# How a Nanobody Meets a HicA-Family Toxin

## The surface under the binder

What does the binder cover? It covers a mostly greasy patch on a bacterial toxin of the HicA family, where a helix lies beside strands and short loops, with charged residues around the rim. The binder is a nanobody, a single antibody domain that reaches its target mainly through three variable loops: CDR1, CDR2 and CDR3. Every structure and every outcome described here is a model's prediction, not a laboratory result.

Target sequence: MASRGLVFIEVRSFRGNHRLYLKETGDCIATFVNPREAFRTAVVVDRAMHWVWKKRRKEKPDGAASTSTGS

Starting nanobody, the first reference: QVQLVESGGGLVQAGGSLRLSCAASRRTDGFLFMAWFRQAPGKEREFVAKIFLLLDTTTYGDSVKGRFTISRDKGKNTVYLQMDSLKPEDTAVYYCAASSNPYARGSEEDYDYWGQGTQVTVSS

A model of the two together, with the target as the first chain:
């Protein structure tokens, strides 16, 4: 139901514990007792991971050498 | 760009402790993970520990779990490796690494930036 919008994070809930996992590795990265906090954190972290991934994966900063040092 | 500089290596007796530091020359907000790897003579580079920078969640290689602790100081862009109960088989060059790969694991190909390494020697 709720995992459709998340790219990197899966939330698993069992008897009052709500855990965040990295989808591909299965690593548990956080545990919450409050389900709202768990889902809010999952969304925030997923967005941050997406921004970092998109920015760094496409082009390396050192590959875009500045030409403004000019002569 | 980003330079990673390891320090704190040296010679220590078995059963002893050592703390390594990895200082990043610039802010680390463009990374998702920082990690320690090690390489003993004649062996491939081995994963030691990583920290997920968004939540400070830590993961360890099986051979060091329970003895080593990775941590960081956000104010100084520095990652640490506390090594306790050291064994002769922990002798290696230790490398700091950083990655923006959300799926970074224990494979060196997942890491974009590397330090020069610091030698740790554990004598019996």
């Amino acid at each position: 139901m709720a995992s459709r919008g998340l790219v990197f994070i899966e939330v698993r809930s069992f008897r009052g514990n709500h855990r965040l996992y990295l989808k591909e590795t299965g690593d548990c990265i956080a545990t919450f007792v409050n389900p709202r906090e768990a889902f809010r954190t999952a969304v925030v972290v997923d967005r941050a991971m997406h921004w970092v991934w998109k920015k760094r994966r496409k082009e390396k900063p050192d590959g875009a050498a500045s030409t403004s040092t000019g002569s | 760009q980003v330079q990673l500089v390891e320090s704190g290596g040296g010679l220590v007796q078995a059963g002893g402790s050592l703390r390594l530091s990895c200082a990043a020359s610039r802010r680390t907000d463009g990374f998702l993970f920082m990690a320690w790897f090690r390489q003993a003579p004649g062996k491939e580079r081995e994963f030691v520990a990583k920290i997920f920078l968004l939540l400070d969640t830590t993961t360890y290689g099986d051979s060091v779990k329970g003895r080593f602790t990775i941590s960081r100081d956000k104010g100084k862009n520095t990652v640490y490796l506390q090594m306790d109960s050291l064994k002769p088989e922990d002798t290696a060059v230790y490398y700091c690494a950083a990655s923006s790969n959300p799926y970074a694991r224990g494979s060196e190909e997942d890491y974009d930036y590397w330090g020069q390494g610091t030698q740790v020697t554990v004598s019996s």

Residues are numbered sequentially along each chain as shown.

Which residues meet at the start? On the target, I29 (strand) and V45, A48, M49, V52 and W53 (helix) form the greasy centre, with L22 and F8 nearby. E24, T25, D27 and R56 add polar and charged groups. On the binder, L32 and F33 come from CDR1; K50, F52, L54, L55 and T57 from CDR2; and S100, P102, Y103 and R105 from CDR3. K50 forms a salt bridge with the target's D27.

## CDR2 over the greasy patch, CDR3 beside R56

Is this nanobody a worse binder after L55K than the reference is? Yes, it is predicted to bind far worse, so the reference stays. L55, in CDR2, sits against the target's I29 and V45. With K55 the model settles on no dependable arrangement, so there are no new contacts to compare. A likely reason is that a charged lysine is poorly suited to greasy surroundings.

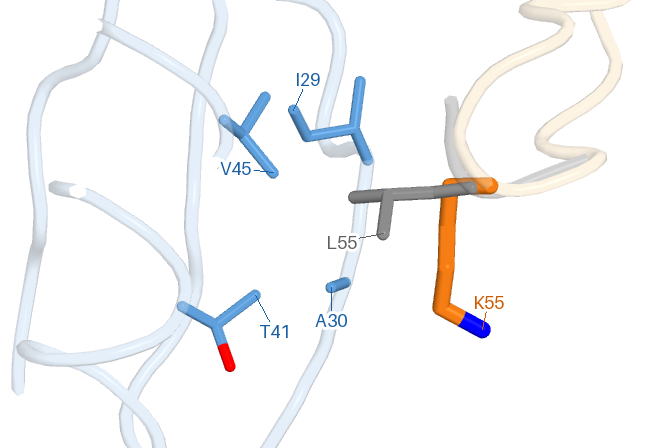
L55K in CDR2, with the old side chain in gray, the new one in orange and the target's I29, A30, T41 and V45 in blue; the variant is laid onto the earlier design's pose. Dashes in these pictures mark polar contacts in a single prediction; the description keeps to bonds found in a majority of the models.

Will the target be bound less tightly after L55M and S100D together? No, more tightly, according to the prediction, and this variant becomes the reference. In CDR2, L55 touches the target's I29 and V45, while M55 touches T41 and V45. In CDR3, S100 only rests against R56; D100 also forms salt bridges with R56 and K60. The pose shifts, and F52, N101 and Y103 gain contacts with L22, R56 and W53 respectively. The new charge pairing probably helps, but the two substitutions arrive together and their shares can't be separated.

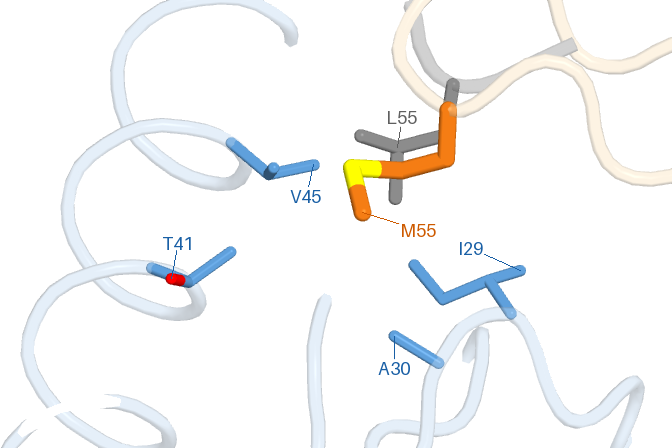
L55M in CDR2, shown with the target's I29, A30, T41 and V45.

Is D100H something I'd regret ordering, binding-wise? Probably; the predicted binding gets far worse, and the reference keeps D100. That aspartate holds salt bridges with the target's R56 and K60. H100 still touches R56 but forms neither bridge. The pose also shifts, costing N101 its contact with R56, Y103 its contact with W53, and D112 its salt bridge with K60. The simplest inference is that this basic corner of the target favors a negative charge, which histidine doesn't supply.

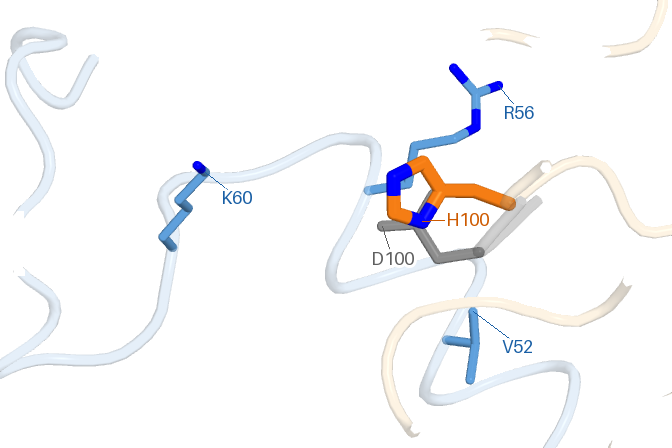
D100H in CDR3, shown with the target's V52, R56 and K60.

## CDR2 along the strand, and the loop at D27

Suppose T57S were introduced into the binder. What would happen to its binding? It would likely improve, by the model's estimate, and S57 is carried forward. T57, in CDR2, lies against the target's I29 and its side chain hydrogen-bonds to that residue's backbone. S57 keeps the packing but loses the hydrogen bond. The listed contacts therefore don't explain the gain; serine's smaller size may suit the spot, but that is only a guess.

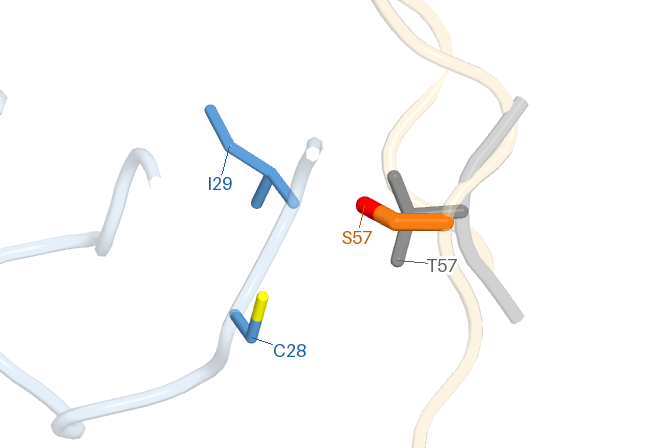
T57S in CDR2, shown with the target's C28 and I29.

Do S57W and N101A together make the binder–target association less stable? Yes, it is predicted to become far less stable, and the reference is unchanged. S57 touches only I29, whereas W57 touches D27 and I29 and hydrogen-bonds to the backbone of C28. In CDR3, N101 rests on R56, a contact that all but vanishes with A101. L54 gains M49, but D100 loses its salt bridge with K60 and Y103 loses F8. Tryptophan's bulk may disturb the fit, though the pair leaves the blame unassigned.

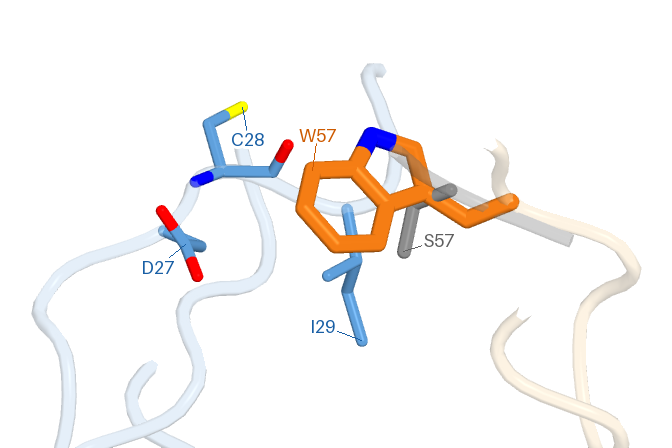
S57W in CDR2, shown with the target's D27, C28 and I29.

Do F31L and G106R together strengthen how the binder holds onto the target? Yes, predicted binding is stronger, and both substitutions join the reference. Yet neither position does much at the interface. Residue 31, in CDR1, has no steady target contact as phenylalanine or as leucine. In CDR3, G106 has none either, and R106 only grazes the target's D27. The contacts don't account for the improvement, and neither substitution can claim it.

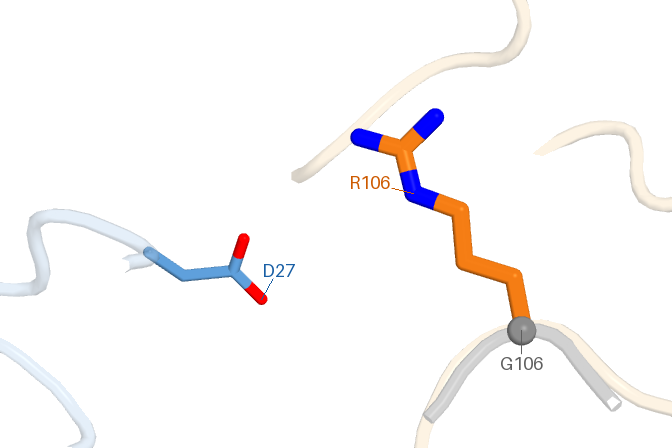
G106R in CDR3, shown with the target's D27.

Is this nanobody a worse binder after S57R and D100T than the reference is? Yes, far worse by prediction, so S57 and D100 remain. R57 still touches I29, adds C28 and hydrogen-bonds to the backbone of C28. T100 touches V52 and R56 and hydrogen-bonds to R56, but the salt bridges of D100 with R56 and K60 are gone. So is the contact between Y103 and W53. Losing the negative charge is a plausible cause, although S57R may contribute too.

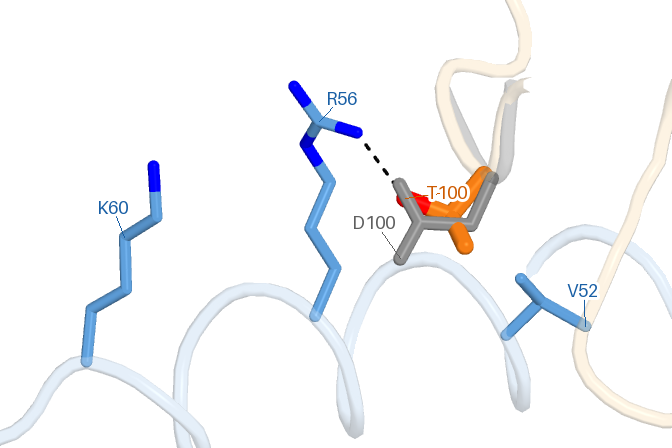
D100T in CDR3, shown with the target's V52, R56 and K60.

## The E24 loop, the I29 strand and the F8–W53 corner

Will the target be bound less tightly after R105K? No, about equally tightly, the model predicts, and the reference keeps R105. This CDR3 residue touches the target's E24 and T25 and forms a salt bridge with E24. K105 does exactly the same. Both side chains are positively charged, which probably explains why the swap matters so little.

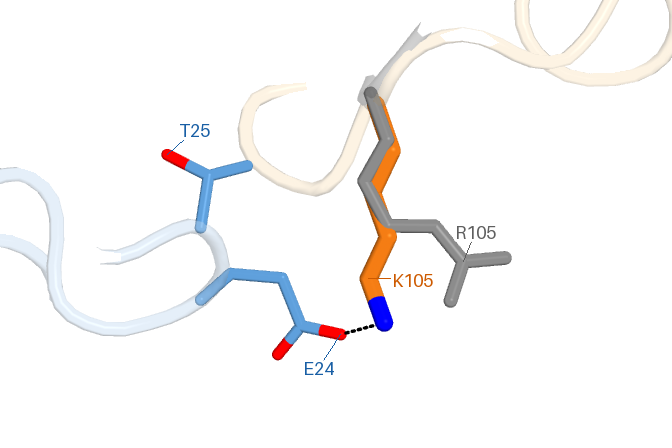
R105K in CDR3, shown with the target's E24 and T25.

Is the pair F33I and M55Q something I'd regret ordering, binding-wise? Probably; predicted binding gets far worse, and the reference stands. In CDR1, F33 lies on the target's L22; in CDR2, M55 touches I29, T41 and V45. With both replaced, the model gives no pose reliable enough to read. Glutamine's polarity may suit M55's greasy surroundings poorly, but the loss of F33's aromatic ring could matter as well.

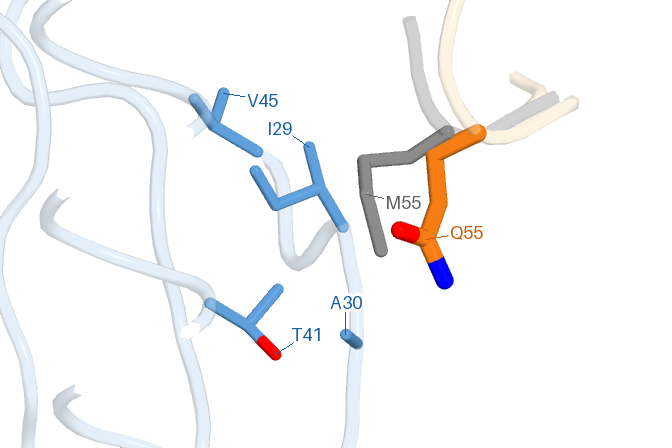
M55Q in CDR2, laid onto the earlier design's pose, with the target's I29, A30, T41 and V45.

Suppose M55L and S57T were introduced into the binder. What would happen to its binding? It would probably weaken, by prediction, and neither substitution is kept. L55 holds I29 and V45 but gives up M55's contact with T41. T57 keeps its place on I29 and adds a side-chain hydrogen bond to the backbone there. That extra bond evidently doesn't rescue the pair, and which substitution costs more remains open.

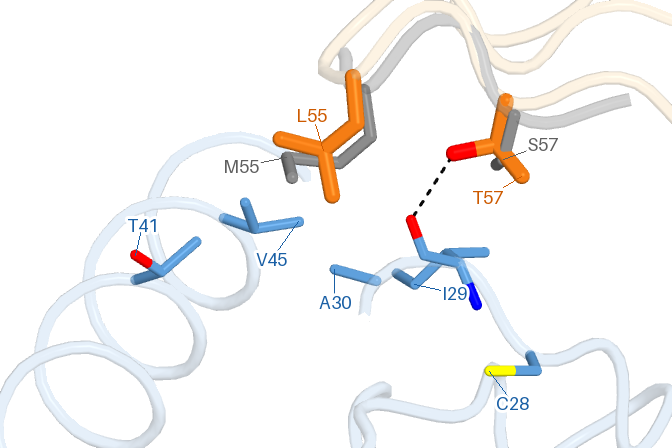
M55L and S57T in CDR2, shown with the target's C28, I29, A30, T41 and V45.

Do P102M and R106F together make the binder–target association less stable? Yes, far less stable in the prediction, and the reference is retained. P102, in CDR3, touches the target's F8, M49 and W53; M102 keeps F8 and W53 but loses M49. F106 lacks even the faint contact that R106 has with D27. Nearby, Y103 loses F8 and W53, and R105 no longer packs against E24. The substitutions may disturb the neighboring CDR3 residues, but the pair doesn't show which one is responsible.

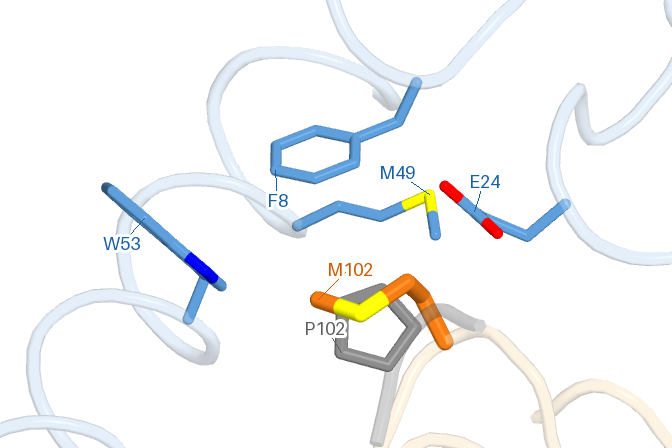
P102M in CDR3, shown with the target's F8, E24, M49 and W53.

## CDR1 on the helix, and the CDR3 rim

Do L32F and R106K together strengthen how the binder holds onto the target? No, predicted binding gets weaker, and the reference keeps L32 and R106. In CDR1, L32 touches the helix at M49 and V52; F32 touches both and adds W53. K106 loses the slight contact with D27. L54 gains M49, but F33 loses L22, N101 loses R56 and Y103 loses W53. The larger phenylalanine may crowd its neighbors, an inference the accompanying R106K leaves uncertain.

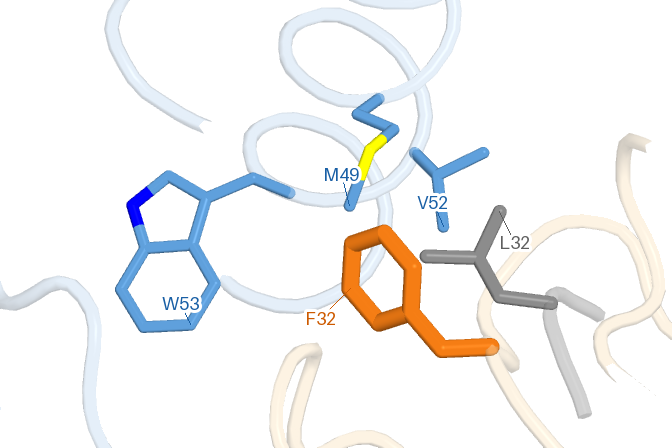
L32F in CDR1, shown with the target's M49, V52 and W53.

Is this nanobody a worse binder after N101D and R106Y than the reference is? No, it is predicted to bind about the same, and the reference is left as it is. D101 keeps N101's contact with R56 and adds a salt bridge. Y106 touches T25 and hydrogen-bonds to D27, which T59 now touches too. These extra contacts bring no predicted gain; perhaps another negative charge adds little where D100 already pairs with R56.

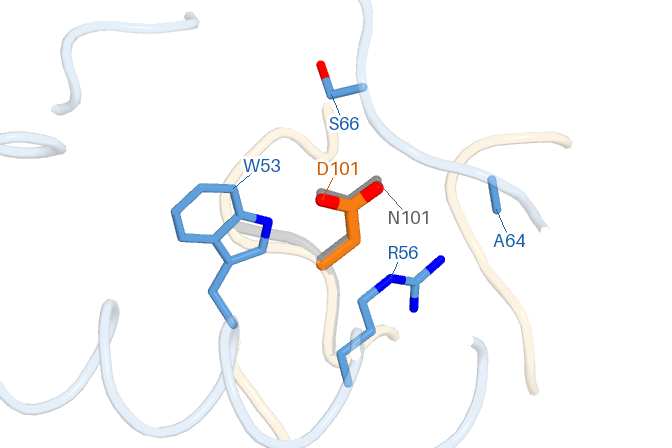
N101D in CDR3, shown with the target's W53, R56, A64 and S66.

Will the target be bound less tightly after L32R and S57F together? Yes, far less tightly by prediction, so both original residues stay. L32 normally rests on M49 and V52, and S57 on I29. With R32 and F57 the model finds no trustworthy placement, so no contacts can be compared. A positive charge probably sits badly beside the greasy residues under L32, but S57F is also a suspect.

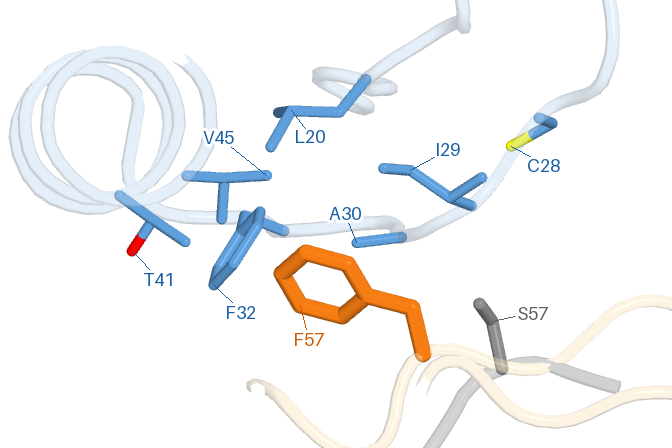
S57F in CDR2, shown with the target's L20, C28, I29, A30, F32, T41 and V45.

Is the pair L32K and Y103K something I'd regret ordering, binding-wise? Probably; binding is predicted to get far worse, and the reference is not replaced. L32 touches M49 and V52, while Y103, in CDR3, touches F8, E24 and W53. Once both are lysine, the predicted interface is too uncertain to describe. The likely problem is charge replacing greasy and aromatic surfaces, with no way to divide the damage.

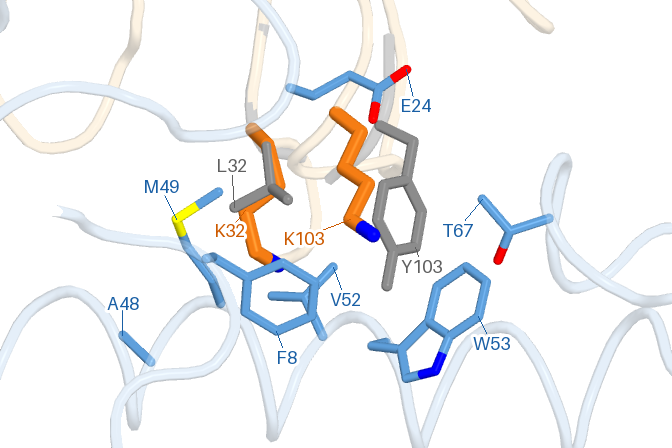
Y103K and L32K, laid onto the earlier design's pose, with the target's F8, E24, A48, M49, V52, W53 and T67.

## Back to the greasy patch and the F8–W53 corner

Suppose M55I were introduced into the binder. What would happen to its binding? It would probably weaken, the model suggests, and M55 remains. Methionine reaches I29, T41 and V45, whereas I55 touches only I29. Both are greasy, so polarity isn't the issue; isoleucine's shorter, branched side chain probably covers less of the patch. This substitution is made alone, so the loss belongs to it.

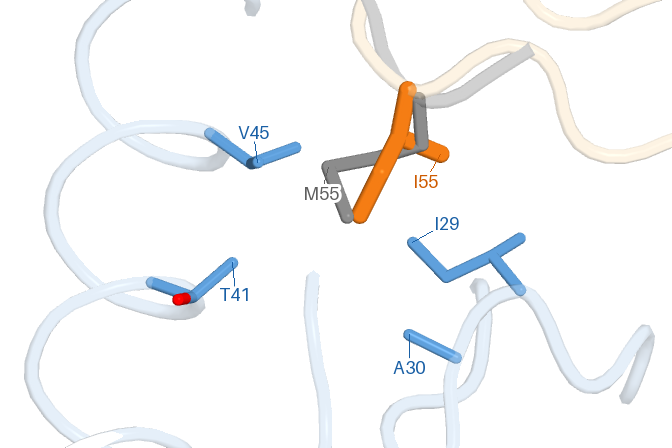
M55I in CDR2, shown with the target's I29, A30, T41 and V45.

Do L32F and S57T together make the binder–target association less stable? Yes, far less stable by prediction, and the reference holds. F32 again touches M49, V52 and W53, and T57 again adds a hydrogen bond to the backbone of I29. The pose shifts: the binder's D29 meets the target's K55, L54 meets M49, and the backbone of D100 hydrogen-bonds to R56. Against that, F33 loses L22, and F52 loses L22 and V45. Crowding by the larger side chains is possible, but neither substitution can be singled out.

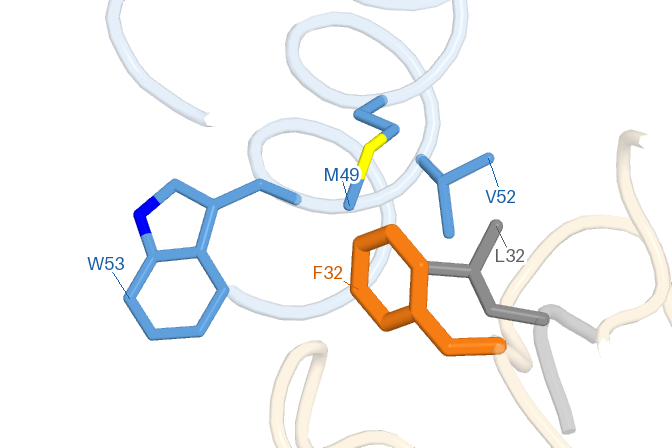
L32F in CDR1, shown with the target's M49, V52 and W53.

Do P102F and Y113R together strengthen how the binder holds onto the target? No, predicted binding gets far weaker, and the reference is unchanged. F102 keeps F8 and W53 and gains E24, but loses M49. Y113, also in CDR3, hydrogen-bonds to the target's K60; R113 has no steady contact. The pose shifts, Y103 loses F8 and W53, and N101 trades its packing on R56 for a hydrogen bond. L54 gains M49. Placing arginine near the like-charged K60 may hurt, but P102F could be equally to blame.

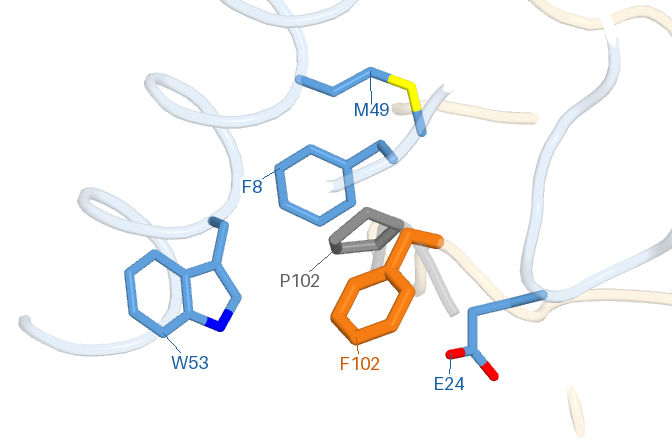
P102F in CDR3, shown with the target's F8, E24, M49 and W53.

## The complete interface

Which design ranks best overall? It is the one carrying F31L, L55M, T57S, S100D and G106R, predicted to bind far better than the starting nanobody.

Final nanobody: QVQLVESGGGLVQAGGSLRLSCAASRRTDGLLFMAWFRQAPGKEREFVAKIFLLMDSTTYGDSVKGRFTISRDKGKNTVYLQMDSLKPEDTAVYYCAASDNPYARRSEEDYDYWGQGTQVTVSS

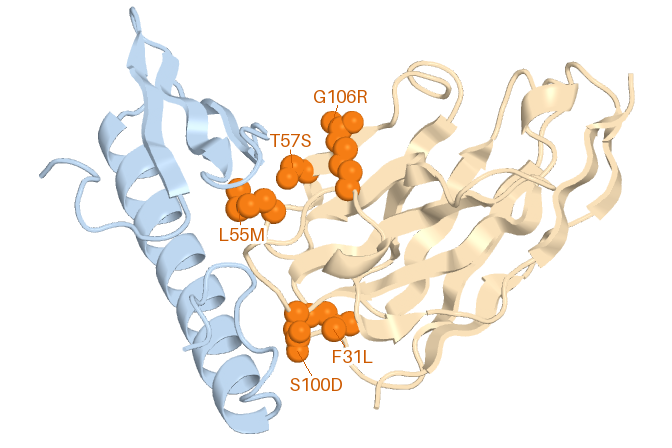
The whole final complex, with the target in pale blue, the binder in pale orange and the side chains that differ from the start as orange spheres.

What does this target want from a binder? Over its greasy patch, the predictions favor greasy side chains. Position 55 does best with methionine: isoleucine alone is worse and lysine alone far worse, while leucine and glutamine appear only in losing pairs. At position 32, leucine is the safe choice, since phenylalanine, arginine and lysine all sit in losing pairs. F33 and F52 complete this surface, though F33 is tested only alongside another change and F52 not at all.

Position 57 favors a small serine over threonine, despite the lost hydrogen bond. Larger residues there also fare badly, but always in company.

Near R56 and K60, a negative charge at position 100 is the clearest polar requirement, as D100H alone shows. D112 also forms salt bridges with both but is never varied. Position 101 seems more tolerant, and Y113 is best left alone until it is tested singly.

By F8 and W53, the predictions favor keeping P102 and the aromatic Y103, with the caveat that every change there comes in a pair. Opposite E24, position 105 needs a positive charge, and arginine and lysine serve equally well. K50 pairs with D27 but is untested. Position 106 lies at the edge, and its own effect is unresolved.

What is best avoided? Chiefly, a charge pressed into the greasy patch, the loss of the negative charge at position 100, and the assumption that an added contact means a better binder. Several variants here gain contacts and are still predicted to bind worse.